# Side-chain changes in a nanobody directed at a bacterial DUF1987 domain-containing protein

Target, a bacterial DUF1987 domain-containing protein: MENLFIQGNTDTPTISFDTHKNSFEVSGKIMPEDAAKCFEPMRNWFIDHGKLLKNQTKIVFKLDYINLESCKELLNLLILVEKSILLEGNSIEIDWYVKENNSIVQDTGQDLAELIKIPVNFKKY

Starting nanobody, numbered sequentially along the chain: QVQLQESGGGLVQPGGSLRLSCAASGSISSLLLMGWYRQPPGKQREWVATIFSDGSTYYADSVKGRFAISRDNAKNTVYLQMNDLKPEDTAVYYCNAYSKKTDSWGQGTQVTVSS

Predicted complex (target, then binder):
Amino acid sequence: MENLFIQGNTDTPTISFDTHKNSFEVSGKIMPEDAAKCFEPMRNWFIDHGKLLKNQTKIVFKLDYINLESCKELLNLLILVEKSILLEGNSIEIDWYVKENNSIVQDTGQDLAELIKIPVNFKKY
Amino acid sequence: QVQLQESGGGLVQPGGSLRLSCAASGSISSLLLMGWYRQPPGKQREWVATIFSDGSTYYADSVKGRFAISRDNAKNTVYLQMNDLKPEDTAVYYCNAYSKKTDSWGQGTQVTVSS
Repeated sequence: MENLFIQGNTDTPTISFDTHKNSFEVSGKIMPEDAAKCFEPMRNWFIDHGKLLKNQTKIVFKLDYINLESCKELLNLLILVEKSILLEGNSIEIDWYVKENNSIVQDTGQDLAELIKIPVNFKKY
Repeated sequence: QVQLQESGGGLVQPGGSLRLSCAASGSISSLLLMGWYRQPPGKQREWVATIFSDGSTYYADSVKGRFAISRDNAKNTVYLQMNDLKPEDTAVYYCNAYSKKTDSWGQGTQVTVSS
């Protein structure tokens, strides 16, 4: 499996998928000009490699902010992960980190947890 | 509740084409996506293709470039155009719809690719 690394900036997330360490993290702010294009590398990565992931894989989100258009793209991404992976019998979970007083990120995580089958574990930091 | 009815399966020679249809009815206004899965003989059901409500499409690697998913919103029908069919595409194909953690499934339509 190939790794995926994209260095973020003030408006786009850092994406670090390290298959050797079994470490999958998305961090920073997600408010790009083109949300669909921003999410394309992750979508392609999961389509190509999702069924080969180890059991009990966790995907970590440490977001400072996410805008509405990007929430839609994230939802679509996570449902696609379910459809490409869940039938393979793999267990995948989300660790959703929320800084104190970040109600936008907290609410986004709660909304996602109600819409997707992947378990969402809320973590404070 | 969403009801799904597939059609268009059959027997075809390698290299041939088929077009599957899936008509959706019932509580369809809240659907996030529709798509296709397949279950090859003796294997688990596997994802094939998905079309989201915004029209974006995604495919499993095994079918990219050969299959095309599309939607007719006026008929609430999703299609799977299958080209360059191979014996390994032999399976029961299931239409799928998804809303709020819930998958709905059709009865399936058999596709057999054999010389």

All structures and binding outcomes described here were computed rather than measured.

## L33F+N96S+D103E

The L33F+N96S+D103E variant was predicted to underperform the starting design by a wide margin. Originally, L33 in CDR1 lay against target I79 and K83, while in CDR3 N96 hydrogen-bonded to K83 and D103 formed salt bridges with target K83 and K117. All three changes thus fell around one lysine, but the variant could not be placed reliably, and none could be singled out.

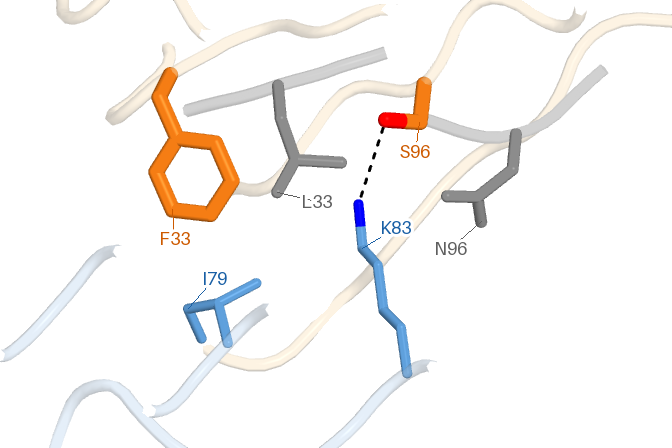
L33F and N96S near target I79 and K83, with old side chains in gray, new ones in orange and target residues in blue. Only one of the repeated predictions is pictured each time, with dashes for its possible hydrogen bonds; the description keeps to bonds found in a majority of the models.

## F52W

F52W was predicted to gain considerable affinity and became the working design. In CDR2, F52 had rested on target N76 alone; tryptophan spread across target K72, L75, N76 and I79 and hydrogen-bonded to N76. Its broader ring, which carries a hydrogen-bond donor, probably suited this partly polar helical surface. The binder also shifted: its L33, Y37 and W47 gave up interactions with target K83, while its Q44 and S56 gained hydrogen bonds to target E88 and K72, respectively.

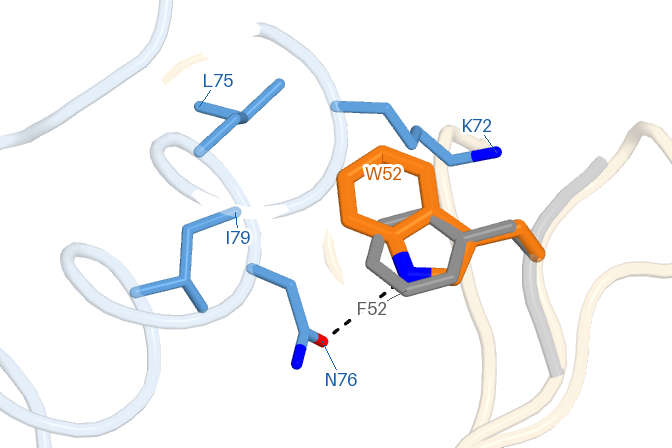
F52W beside target K72, L75, N76 and I79, with the old binder laid onto the new pose.

## S99Y

Relative to the working design, the computed outcome for S99Y was a loss. Neither side chain at this CDR3 position touched the target consistently. Binder N96 gained contact with target K83, but neighboring K100 and K101 lost interactions with target L115, suggesting that the bulky ring disturbed the loop indirectly.

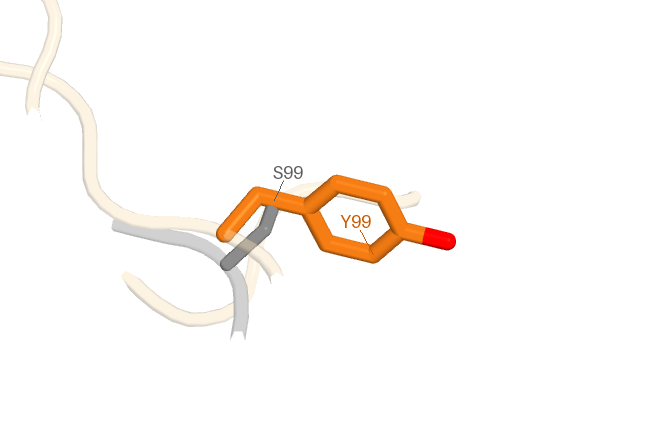
S99Y, with no target residue close enough to be drawn.

## Y58R

Y58R destabilized the modelled complex. In CDR2, Y58 had hydrogen-bonded to target E73 and lain against E73 and N76. Arginine formed a salt bridge with E73 and reached target A36, but left N76, and binder W52 lost its hydrogen bond there. Complementary charge apparently could not replace the fit of the ring.

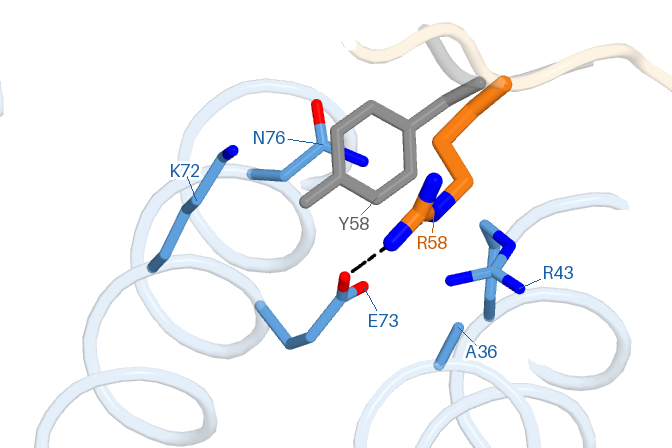
Y58R among target A36, E73 and N76.

## L31I+S53N+S56T

With L31I+S53N+S56T, predicted engagement with the target intensified, and this variant became the working design. Positions 31 in CDR1 and 53 in CDR2 made no consistent contact before or after. T56 kept the serine's hydrogen bond to target K72 and also nestled against that residue. Threonine's extra methyl group was a plausible contributor, although no variant isolated it.

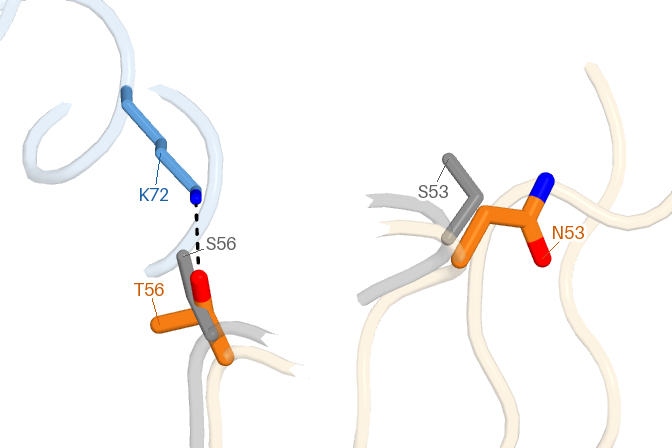
S56T and S53N near target K72.

## D103E

On its own, D103E was predicted to underperform the working design. Glutamate kept the salt bridges to target K83 and K117, added close contact with K117 and no longer sat near the like charge of target E82. These contacts did not explain the loss, though the longer side chain may have been costlier to hold in place.

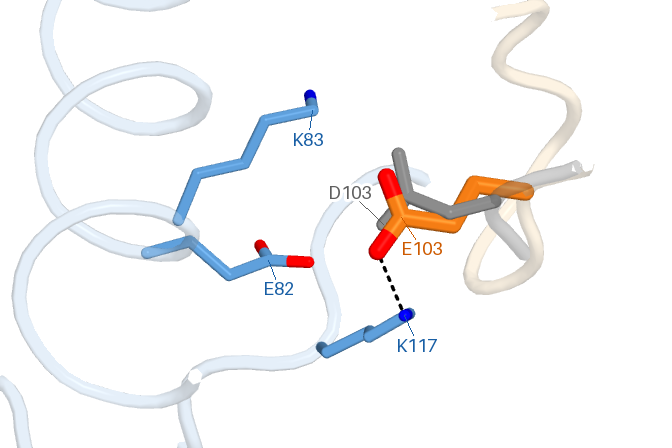
D103E beside target E82, K83 and K117.

## L33H+Y58K+K101F

The L33H+Y58K+K101F variant was expected to lose much affinity. It replaced binder residues at three separate sites: L33 against target I79, Y58 against target E73 and N76, and K101, in CDR3, along target A113 to I116. No dependable binding arrangement emerged, leaving the individual effects unresolved.

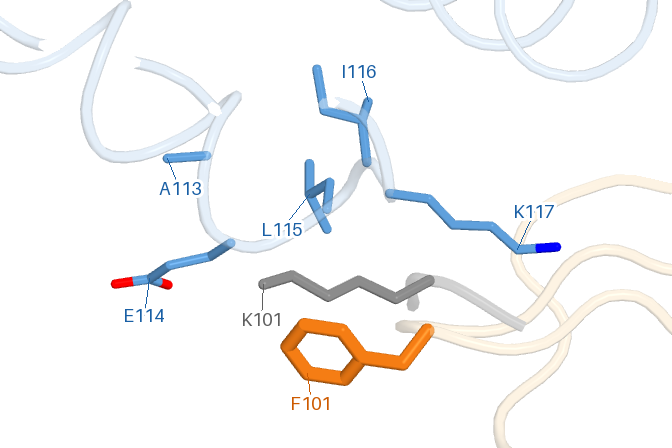
K101F near target A113 to K117, with the variant laid onto the earlier design's pose.

## K101L

The predicted outcome for K101L, compared with the working design, was a large loss. Lysine had contacted target E114 and I116 and hydrogen-bonded to the backbone of target A113, while its own backbone paired with that of target L115. Leucine touched L115 and I116 but made neither bond. This helix end probably favored a long side chain with an amine for its exposed carbonyls over a purely hydrophobic one.

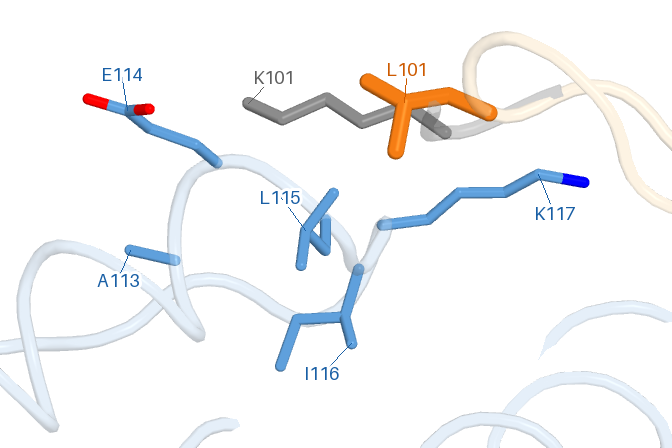
K101L alongside target A113, E114, L115 and I116.

## D54S+Y58E+Y98T

D54S+Y58E+Y98T was predicted to destabilize the complex severely. It removed the CDR2 acid that paired with target K72, brought an acid to the site facing target E73, and shortened the CDR3 tyrosine that spanned target I79, E82 and L115. Any of these could have mattered, but the variant's placement was too uncertain to tell.

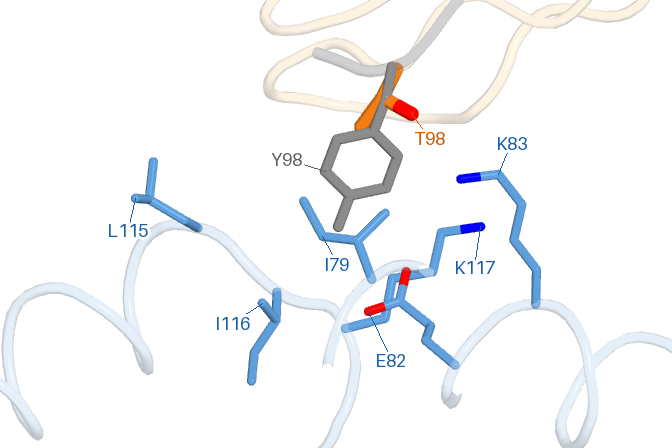
Y98T near target I79, E82 and L115, with the variant laid onto the earlier design's pose.

## D103S

With D103S, modelled engagement faded sharply. Serine hydrogen-bonded to target K83, but the salt bridges to K83 and K117 were gone. Given the smaller loss with glutamate, these target lysines appeared to favor a negative charge, preferably at the reach of aspartate.

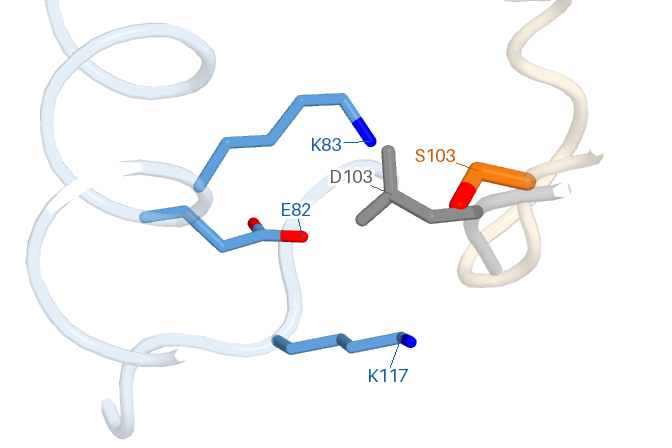
D103S facing target E82, K83 and K117.

## Y58E

Assessed alone, Y58E fell far short of the working design in predicted binding. Glutamate contacted and hydrogen-bonded to target N76, but set a negative charge beside target E73, the tyrosine's former partner. As with arginine, binder W52 lost its hydrogen bond to N76. Losing the ring probably hurt both variants, with repulsion adding to the cost here.

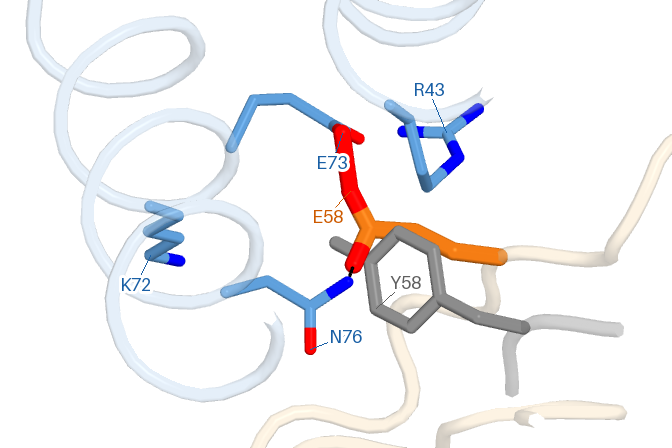
Y58E beside target E73 and N76.

## T56D+Y58T+N96D

The T56D+Y58T+N96D variant was predicted to lose substantial affinity. D96 turned a marginal contact with target K83 into a salt bridge. However, D56 only grazed target K72, T58 scarcely reached target E73 and N76, and binder W52 lost both its hydrogen bond to N76 and its contact with target I79. The new charge pair apparently could not offset a loosened CDR2.

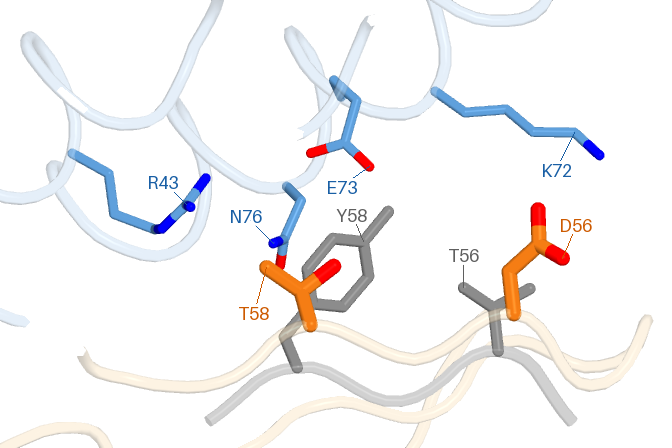
Y58T and T56D near target R43, K72, E73 and N76.

## L32F+L33Y+N96D

Against the working design, the computed outcome for L32F+L33Y+N96D was a heavy loss. In CDR1, position 32 went from brushing target L115 to joining position 33 against target I79, and D96 again paired with target K83. Binder W52 lost contact with I79, and Y98 lost its hydrogen bond to the L115 backbone. The new rings may have crowded out established contacts, although an effect of N96D could not be excluded.

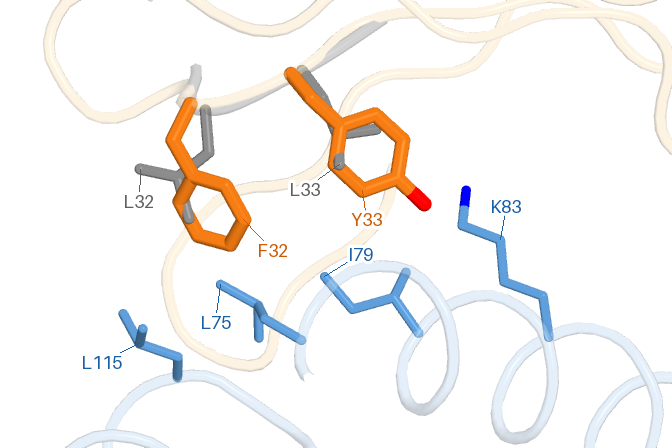
L32F and L33Y near target L75, I79, K83 and L115.

## Y98P

Y98P greatly destabilized the modelled complex. Tyrosine had lain across target I79 and E82 and hydrogen-bonded to E82 and the target's L115 backbone; proline retained only the I79 contact. Binder W52 and T56 also lost interactions, despite new framework contacts with target S84. Proline lacks tyrosine's reach and hydroxyl, and may also have distorted CDR3.

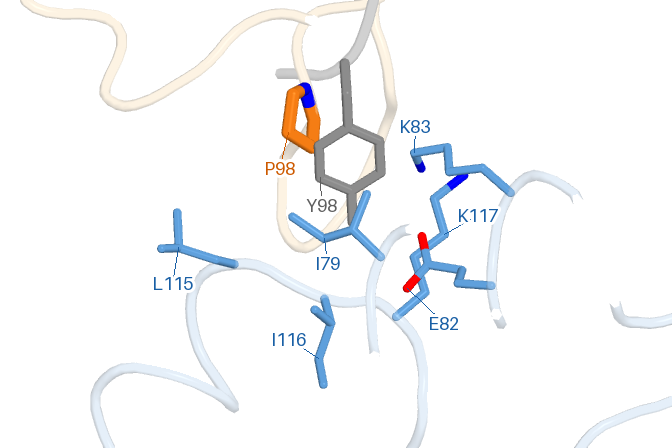
Y98P near target I79, E82 and L115.

## W52Y

Predicted engagement weakened greatly with W52Y. Tyrosine touched target K72 and L75 and hydrogen-bonded to the K72 backbone, but relinquished target N76 and I79, while binder T56 lost its hold on K72. Since phenylalanine had also fared much worse than tryptophan, a single ring seemed too small to span this surface, even with a polar group.

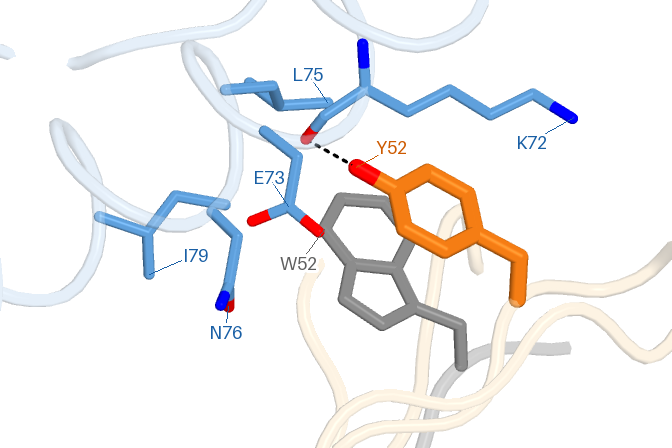
W52Y beside target K72, L75, N76 and I79.

## L33F+T56W+Y98M

The L33F+T56W+Y98M variant was predicted to underperform the working design badly. It added bulk opposite target I79 and K72 and removed the tyrosine that hydrogen-bonded to target E82 and L115. The model settled on no trustworthy complex, so crowding and lost hydrogen bonds remained conjectures.

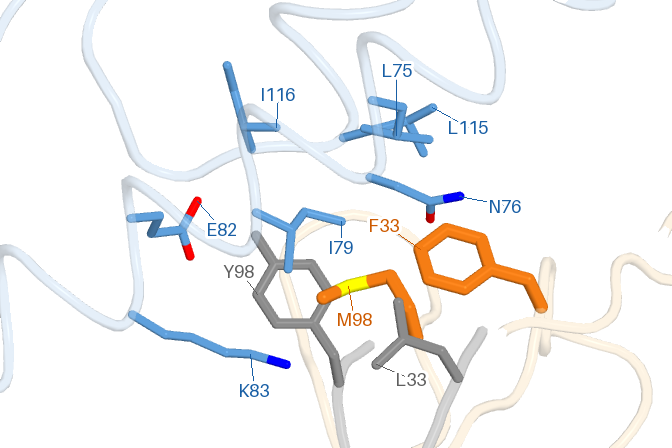
Y98M and L33F near target I79, E82, K83 and L115.

## What the predictions favored

The best design overall carried L31I+F52W+S53N+S56T. Its interface was modelled with confidence, and its predicted binding far exceeded that of the starting nanobody.

Final sequence: QVQLQESGGGLVQPGGSLRLSCAASGSISSILLMGWYRQPPGKQREWVATIWNDGTTYYADSVKGRFAISRDNAKNTVYLQMNDLKPEDTAVYYCNAYSKKTDSWGQGTQVTVSS

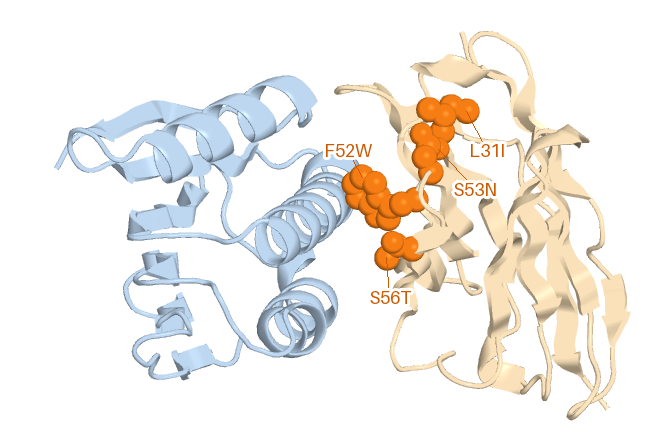
The final complex, with the target in pale blue, the binder in pale orange and side chains that differ from the start as orange spheres.

In CDR2, the predictions favored tryptophan at position 52, spanning target L75, N76 and I79, and tyrosine at 58, against target E73 and N76. In CDR3, they favored tyrosine at 98 to link target I79, E82 and L115, lysine at 101 for the backbone of the target's helix end, and aspartate at 103 for target K83 and K117. Binder D54 and T56 at target K72, and L33 at target I79, were also retained, although these positions were never varied alone. Framework W47 covered target R43, I47 and L80, but was not tested.

The predictions argued against smaller rings at 52, either charge at 58, proline at 98, bulk at 99, a hydrophobic replacement at 101, and lengthening or neutralizing the acid at 103. Every combination that put a ring at 33 also fared poorly. Overall, the modelled target favored fitted aromatic side chains that also made hydrogen bonds, and new salt bridges did not compensate when those contacts were disturbed.